# Substitutions in an antibody Fv directed at bacterial arsenate reductase

Target, bacterial arsenate reductase: MSDIILYHYSRCSKSRAALALLEERGINATVVHYVDTPLNAQQLSALLSKLNLTARQLMRSGESAYSEMGLDNPDLSEAQLIDAMVQAPILMQRPILEVGQRAAIGRPLDNLTELLA

Starting Fv: VH: EVQLQESGPSLVKPSQTLSLTCSVTGDSVSRGQWSWIRKFPGNKLEYMGYINYKGDTYYHPSLKSRISITRDTSKNQYYLQLNSVTTEDTATYYCARTLMGYWGQGTSVTVSS VL: DIVLTQSPATLSVTPGDSVSLSCRASQSVGRVLHWYQQKSHESPRLLIKYTNKLQSGIPSRFSGSGSGTDFTLSINSVETEDFGMYFCQQSIDKLSTFGGGTKLEIK

The two are predicted to dock like this:
Amino acid sequence: MSDIILYHYSRCSKSRAALALLEERGINATVVHYVDTPLNAQQLSALLSKLNLTARQLMRSGESAYSEMGLDNPDLSEAQLIDAMVQAPILMQRPILEVGQRAAIGRPLDNLTELLA
Amino acid sequence: EVQLQESGPSLVKPSQTLSLTCSVTGDSVSRGQWSWIRKFPGNKLEYMGYINYKGDTYYHPSLKSRISITRDTSKNQYYLQLNSVTTEDTATYYCARTLMGYWGQGTSVTVSS
Amino acid sequence: DIVLTQSPATLSVTPGDSVSLSCRASQSVGRVLHWYQQKSHESPRLLIKYTNKLQSGIPSRFSGSGSGTDFTLSINSVETEDFGMYFCQQSIDKLSTFGGGTKLEIK
């Protein structure tokens, strides 16, 4: 059975819209508050694979943590960038919906609707 | 080794502009994020704002109308300008790259007639 | 603004005692909470970032824990060099704030 997981941040309006979409459709998803309960490196690697994204593509470069941690350095390795998101989960783009072996970022929200179809 | 050093006046009169310079060696102000922080009498710390690698600035909302943070990458310096100072701006001022653990030694500024 | 409340304001101990310093946030900061030491006439010194990541050169007697709104800095077997001010800082948003500090002093 495929599990449905929403990676959620309640202070993000698009993340709240994703949660509302799931509730409206009666979908029973596990809601992960990833800023408070961070993913570890293995979990992030698996999620990146499902998203078909690099760590840098998943990051929110507009977060102050991005410049604070010096992540603008193009020479940083994939492993270093994953470690940065483990330490500062706020860097991770949200919302993310995971359905079995597939995942999508809800920007736009229609990406999640397509994932559920 | 990264070193930050504040420079500027130690005494400024009310209503004037406080101007401070942070000189950086061992790292480039064109990378990362560079902050100004002040410590008031009574040991209260205030994060005043920053300038980052893109040249973007962010300022504490209470200071937004009076503060400017700029940089000169050719001199490897960044600057604080605080307009219309009052005695409540009396503090020790630090330039810092806080989460890299780099702080200047601080410069004491008194605002007094 | 996210307010950080540190307690106690002053903690008097004998070298060799183990202590815990508290930092509480007015709203969740996730794990984006940092600890500094400041001794008299010195600049702040970063001890721990992101809740529990001990910085290079900081003795292993220092450790951090917590999440959300409740955070602790622990010092196992305080040494004479540890006396001074301790501040917490949150930086989950662009508006970073500091706690009011805890003074660690010799009994």

The site combined a helical stretch of the target, Ser64 to Met69, and the loop after it, including Asp72, with a patch around Gln87 to Ile90 and loops bearing Arg11, Val35, Asp36 and Pro38. The heavy chain lay against the first region, while the light chain reached Met69 and covered the rest.

Binder residues are labelled heavy or light and numbered sequentially along each chain. Each step was compared with the parent, the best design up to that point. Nothing here was measured: structures and outcomes alike are computed predictions.

1. Heavy Tyr53 to His was combined with light Ser28 to Glu. The tyrosine had packed against target Tyr66, Ser67 and Asp72, and the serine had hydrogen-bonded to target Asp36. The predicted effect was negative. The smaller histidine lost target Ser67, while the glutamate made a backbone hydrogen bond to target Arg11 but brought its negative charge near Asp36. Either substitution could have been responsible.

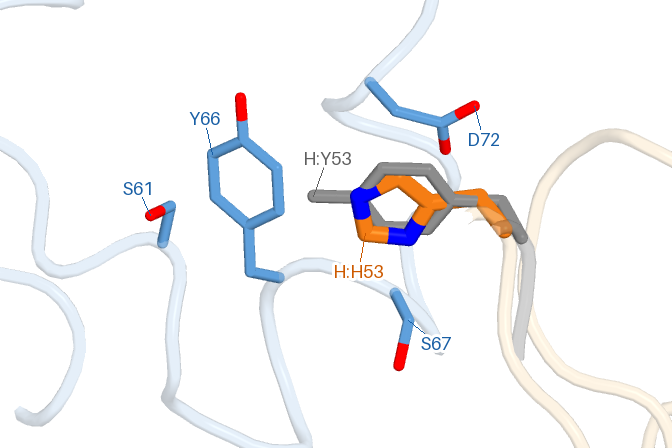
Heavy Tyr53 to His near target Tyr66, Ser67 and Asp72, with the old side chain gray, the new one orange and target residues blue. In every panel, a dashed line is a polar contact in that particular model; the text goes by what most predictions agree on, which may be fewer bonds.

2. Heavy Tyr53 to Pro replaced the same ring lying across target Tyr66, Ser67 and Asp72. A large loss was predicted, and the complex could not be modelled reliably. Proline offers little reach and constrains the backbone, both plausible causes.

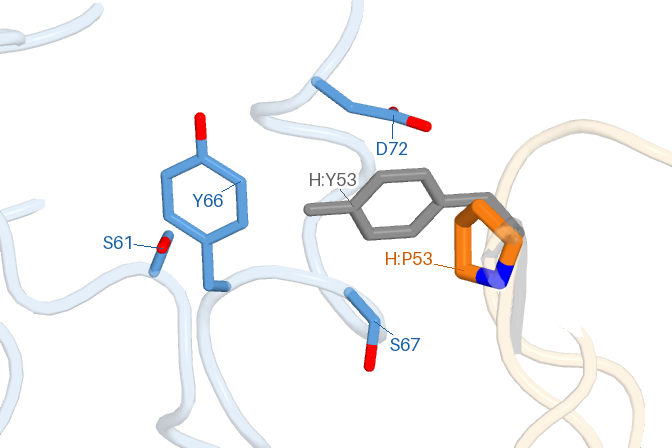
Heavy Tyr53 to Pro near target Tyr66, Ser67 and Asp72.

3. Light Arg31 to Ile came with light Lys94 to Arg. The original arginine had rested on target Pro38, and the lysine had only grazed target Gly62 and Ser64. This variant was expected to be a weaker binder. The isoleucine packed against target Pro38 and Pro89, and the new arginine hydrogen-bonded to the target Gly62 backbone. These added contacts do not explain the loss.

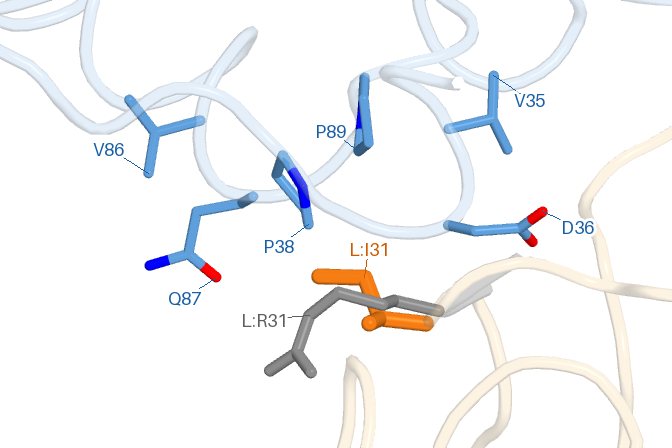
Light Arg31 to Ile near target Pro38, Gln87 and Pro89.

4. Heavy Arg31 to Thr was paired with light Gly30 to Arg. The heavy arginine had formed a salt bridge and a hydrogen bond with target Asp72; the glycine had scarcely met target Val35 and Asp36. The pair was predicted to be damaging. The threonine hardly reached Asp72. The new arginine packed on Val35 and formed a salt bridge with Asp36, but approached the positive target Arg11, and light Ser28, Arg31 and Ile92 lost contacts. Crowding or repulsion may have contributed.

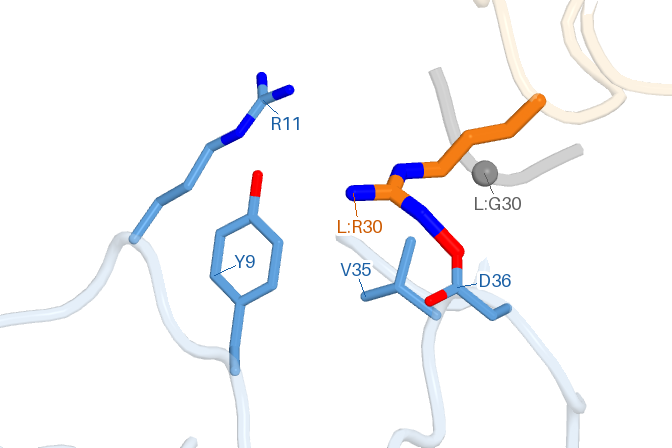
Light Gly30 to Arg near target Arg11, Val35 and Asp36.

5. Light Lys94 to Gln altered a side chain at the fringe of target Gly62 and Ser64. It was predicted to be tolerated, without improving on the parent. The glutamine hydrogen-bonded to the Gly62 backbone, but such a bond may merely replace one to water.

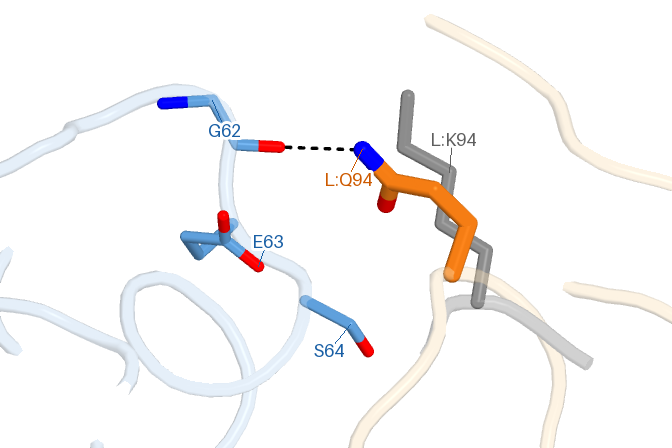
Light Lys94 to Gln near target Gly62, Glu63 and Ser64.

6. Light Ser28 to Thr and light Ile92 to Met changed, respectively, a hydrogen bond partner of target Asp36 and a residue packed against target Ile90. Predicted binding stayed about level. The threonine kept the bond, and the methionine reached target Tyr9 and Val35 as well as Ile90. Both preserved the original chemistry, which probably explains the tolerance.

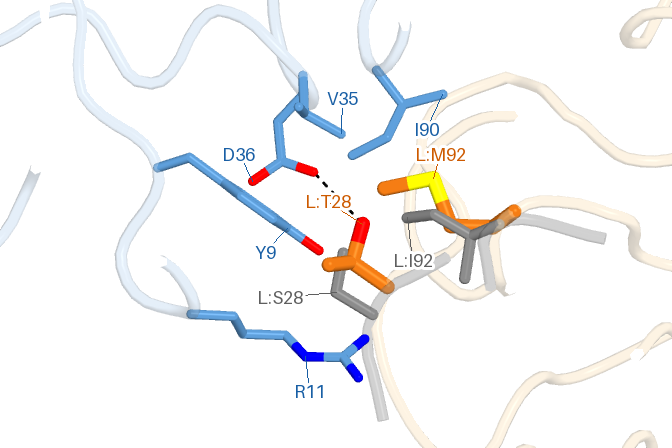
Light Ile92 to Met and light Ser28 to Thr near target Tyr9, Val35, Asp36 and Ile90.

7. Heavy Tyr53 to Asn put a small amide where the ring had met target Tyr66, Ser67 and Asp72. The variant was expected to be a much weaker binder. The asparagine touched only Asp72, hydrogen-bonding to it, and heavy Tyr50 left target Ser64. A polar bond apparently could not replace broad packing.

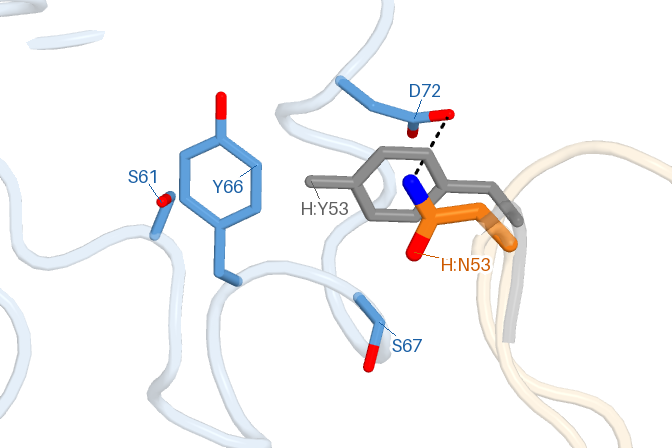
Heavy Tyr53 to Asn near target Tyr66, Ser67 and Asp72.

8. Heavy Gly32 to Phe accompanied light Asp93 to Asn. The glycine backbone had hydrogen-bonded to target Asp72, and the aspartate had formed a salt bridge with target Arg11. The result was a predicted loss. Both interactions disappeared, leaving the phenylalanine against target Gly70 and the asparagine barely at target Ser64. Added bulk or the missing charge could account for it.

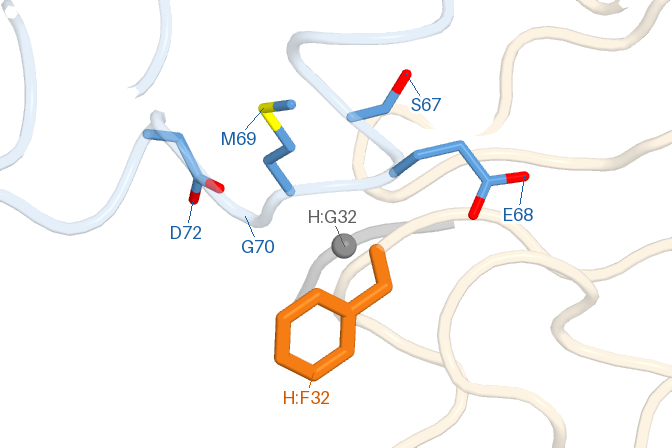
Heavy Gly32 to Phe near target Glu68, Gly70 and Asp72.

9. Light Lys53 to Arg replaced a residue that had only brushed target Gln87. The predicted effect was neutral, and the parent was retained. The arginine packed on Gln87 and formed a salt bridge with target Asp83, perhaps too exposed to solvent to add much.

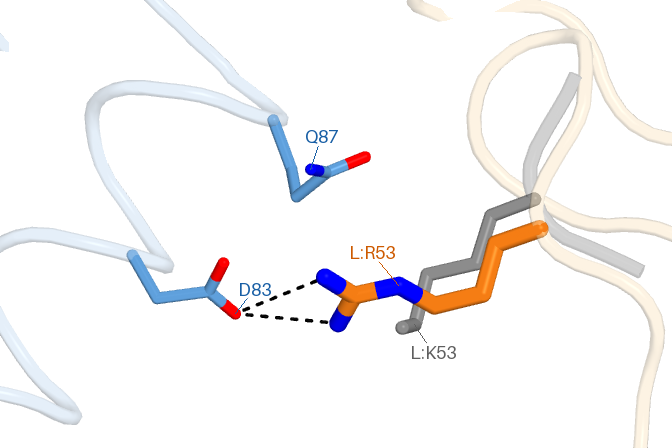
Light Lys53 to Arg near target Asp83 and Gln87.

10. Heavy Leu99 to Val shortened a side chain that had packed against target Glu68. This was predicted to be advantageous, and the variant became the parent. The valine kept that packing, while light Tyr50 gained a hydrogen bond to Glu68. The smaller residue may have let the glutamate settle between the chains.

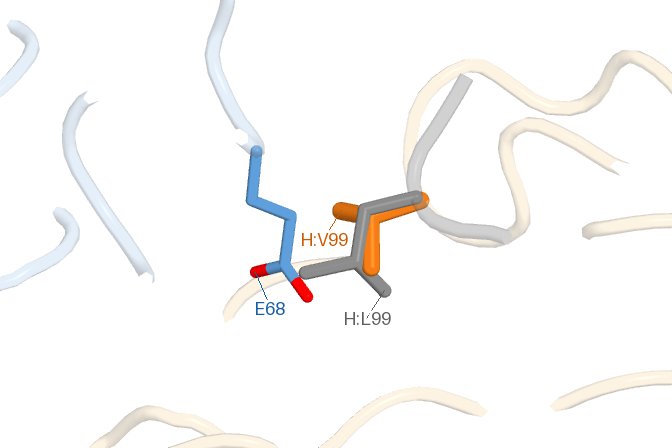
Heavy Leu99 to Val beside target Glu68.

11. Heavy Tyr50 to Thr removed a ring that had leaned on target Ser64. A weaker binder was expected. The threonine found no lasting contact. Although light Ser91 gained a backbone hydrogen bond to Ser64, light Val32 and Ile92 came off target Ala88 and Ile90, suggesting that the ring had helped seat both chains.

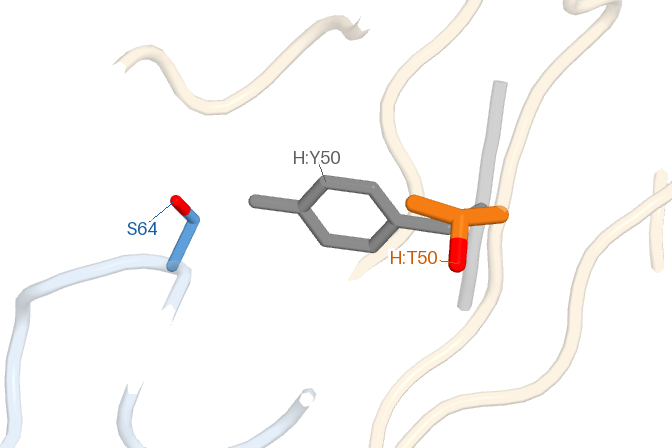
Heavy Tyr50 to Thr near target Ser64.

12. Heavy Arg31 to Ser changed a residue that, in this parent, only skimmed target Asp72, Asn73 and Pro74. The substitution was predicted to be tolerated, with no gain. The serine also barely met Asp72. With the starting salt bridge already absent, there was probably little to lose.

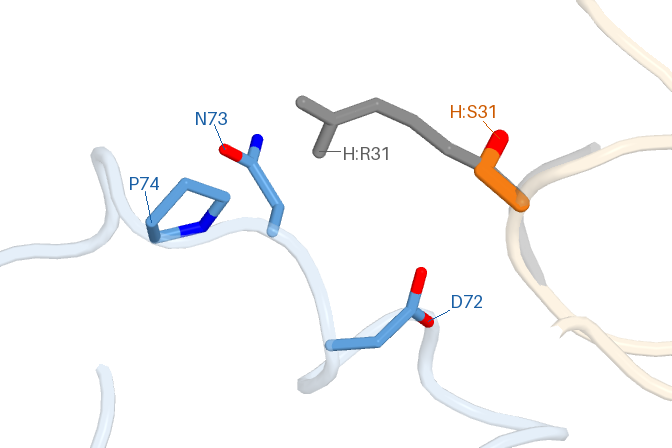
Heavy Arg31 to Ser near target Asp72, Asn73 and Pro74.

13. Heavy Tyr53 to Ile set a branched aliphatic group in place of the ring on target Tyr66, Ser67 and Asp72. The predicted effect was strongly negative, and no dependable binding arrangement emerged. Hydrophobicity alone seemed insufficient; the earlier replacements likewise pointed to a need for a large, flat side chain.

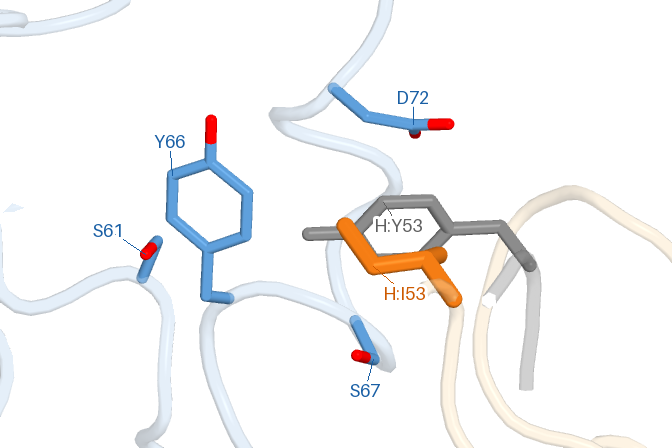
Heavy Tyr53 to Ile near target Tyr66, Ser67 and Asp72.

14. Heavy Gln33 to Asn shortened a residue that had hydrogen-bonded to target Ser67 through backbone and side chain, and packed on Ser67 and target Glu68. It was predicted to be damaging. The asparagine kept these contacts, so they offer no direct explanation. Heavy Tyr50 lost target Ser64 while light Ser91 gained it, hinting that the shorter amide shifted the fit.

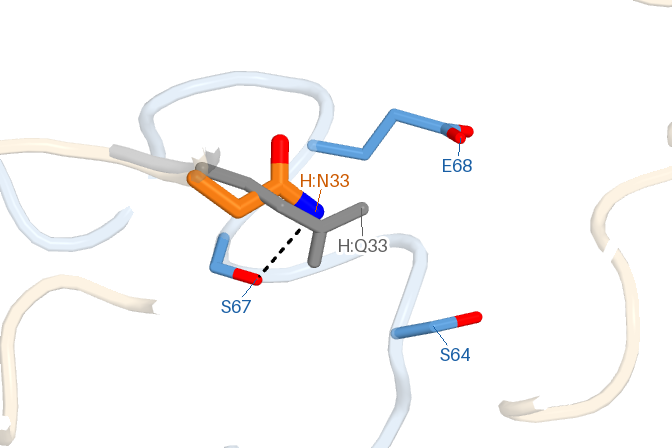
Heavy Gln33 to Asn near target Ser64, Ser67 and Glu68.

15. Heavy Gln33 to Tyr was made with light Lys53 to Gln. The heavy glutamine had held target Ser67 and Glu68, whereas the lysine had barely reached target Gln87. A large predicted loss followed, and the model gave no trustworthy placement. A bulky ring at a snug position is a plausible cause, though the substitutions were not separated.

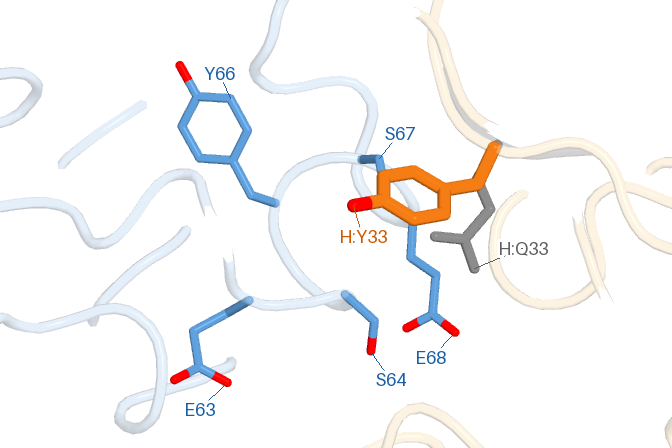
Heavy Gln33 to Tyr, laid onto the parent's pose, near target Ser64, Ser67 and Glu68.

16. Heavy Met100 to Trp was combined with light Ser28 to Glu. The methionine had just grazed target Glu68 and Met69; in this parent, the serine hydrogen-bonded to target Asp36 and, by its backbone, to target Arg11. The variant was expected to be a stronger binder, and both substitutions were kept. The tryptophan hydrogen-bonded to the Glu68 backbone and packed on Met69. The glutamate lost the serine's bonds and lay against Asp36 despite their like charges. The indole's contacts could explain the gain, but neither substitution was tried alone.

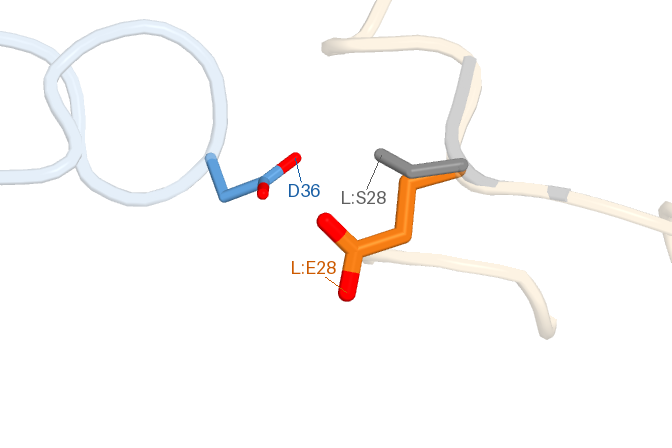
Light Ser28 to Glu beside target Asp36.

The best design carried heavy Leu99 to Val, heavy Met100 to Trp and light Ser28 to Glu. It was expected to be a much stronger binder than the start, and its interface was modelled with confidence.

Final Fv: VH: EVQLQESGPSLVKPSQTLSLTCSVTGDSVSRGQWSWIRKFPGNKLEYMGYINYKGDTYYHPSLKSRISITRDTSKNQYYLQLNSVTTEDTATYYCARTVWGYWGQGTSVTVSS VL: DIVLTQSPATLSVTPGDSVSLSCRASQEVGRVLHWYQQKSHESPRLLIKYTNKLQSGIPSRFSGSGSGTDFTLSINSVETEDFGMYFCQQSIDKLSTFGGGTKLEIK

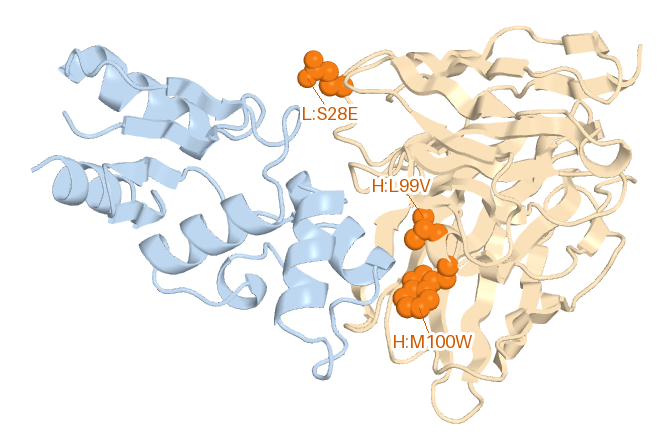
The final complex, with the target pale blue, the binder pale orange and side chains differing from the start as orange spheres.

The predictions favored a close fit along target Ser64 to Asp72: tyrosine at heavy 53 across Tyr66, Ser67 and Asp72, tyrosine at heavy 50 on Ser64, and glutamine at heavy 33 on Ser67. Around target Glu68 and Met69 they favored a compact valine at heavy 99 and, less certainly, tryptophan at heavy 100, with light Tyr50 and Ser91 hydrogen-bonding to Glu68. Light Arg31, Val32 and Ile92 covered target Gln87 to Ile90 in the final model.

Substitutions at heavy 31, light 53 and light 94 could be tolerated, but new bonds at the latter positions brought no predicted gain. The predictions argued against replacing either heavy tyrosine with a smaller residue or shortening heavy Gln33. Bulk at heavy 32, heavy 33 or light 30 also looked best avoided, although that evidence came only from paired substitutions.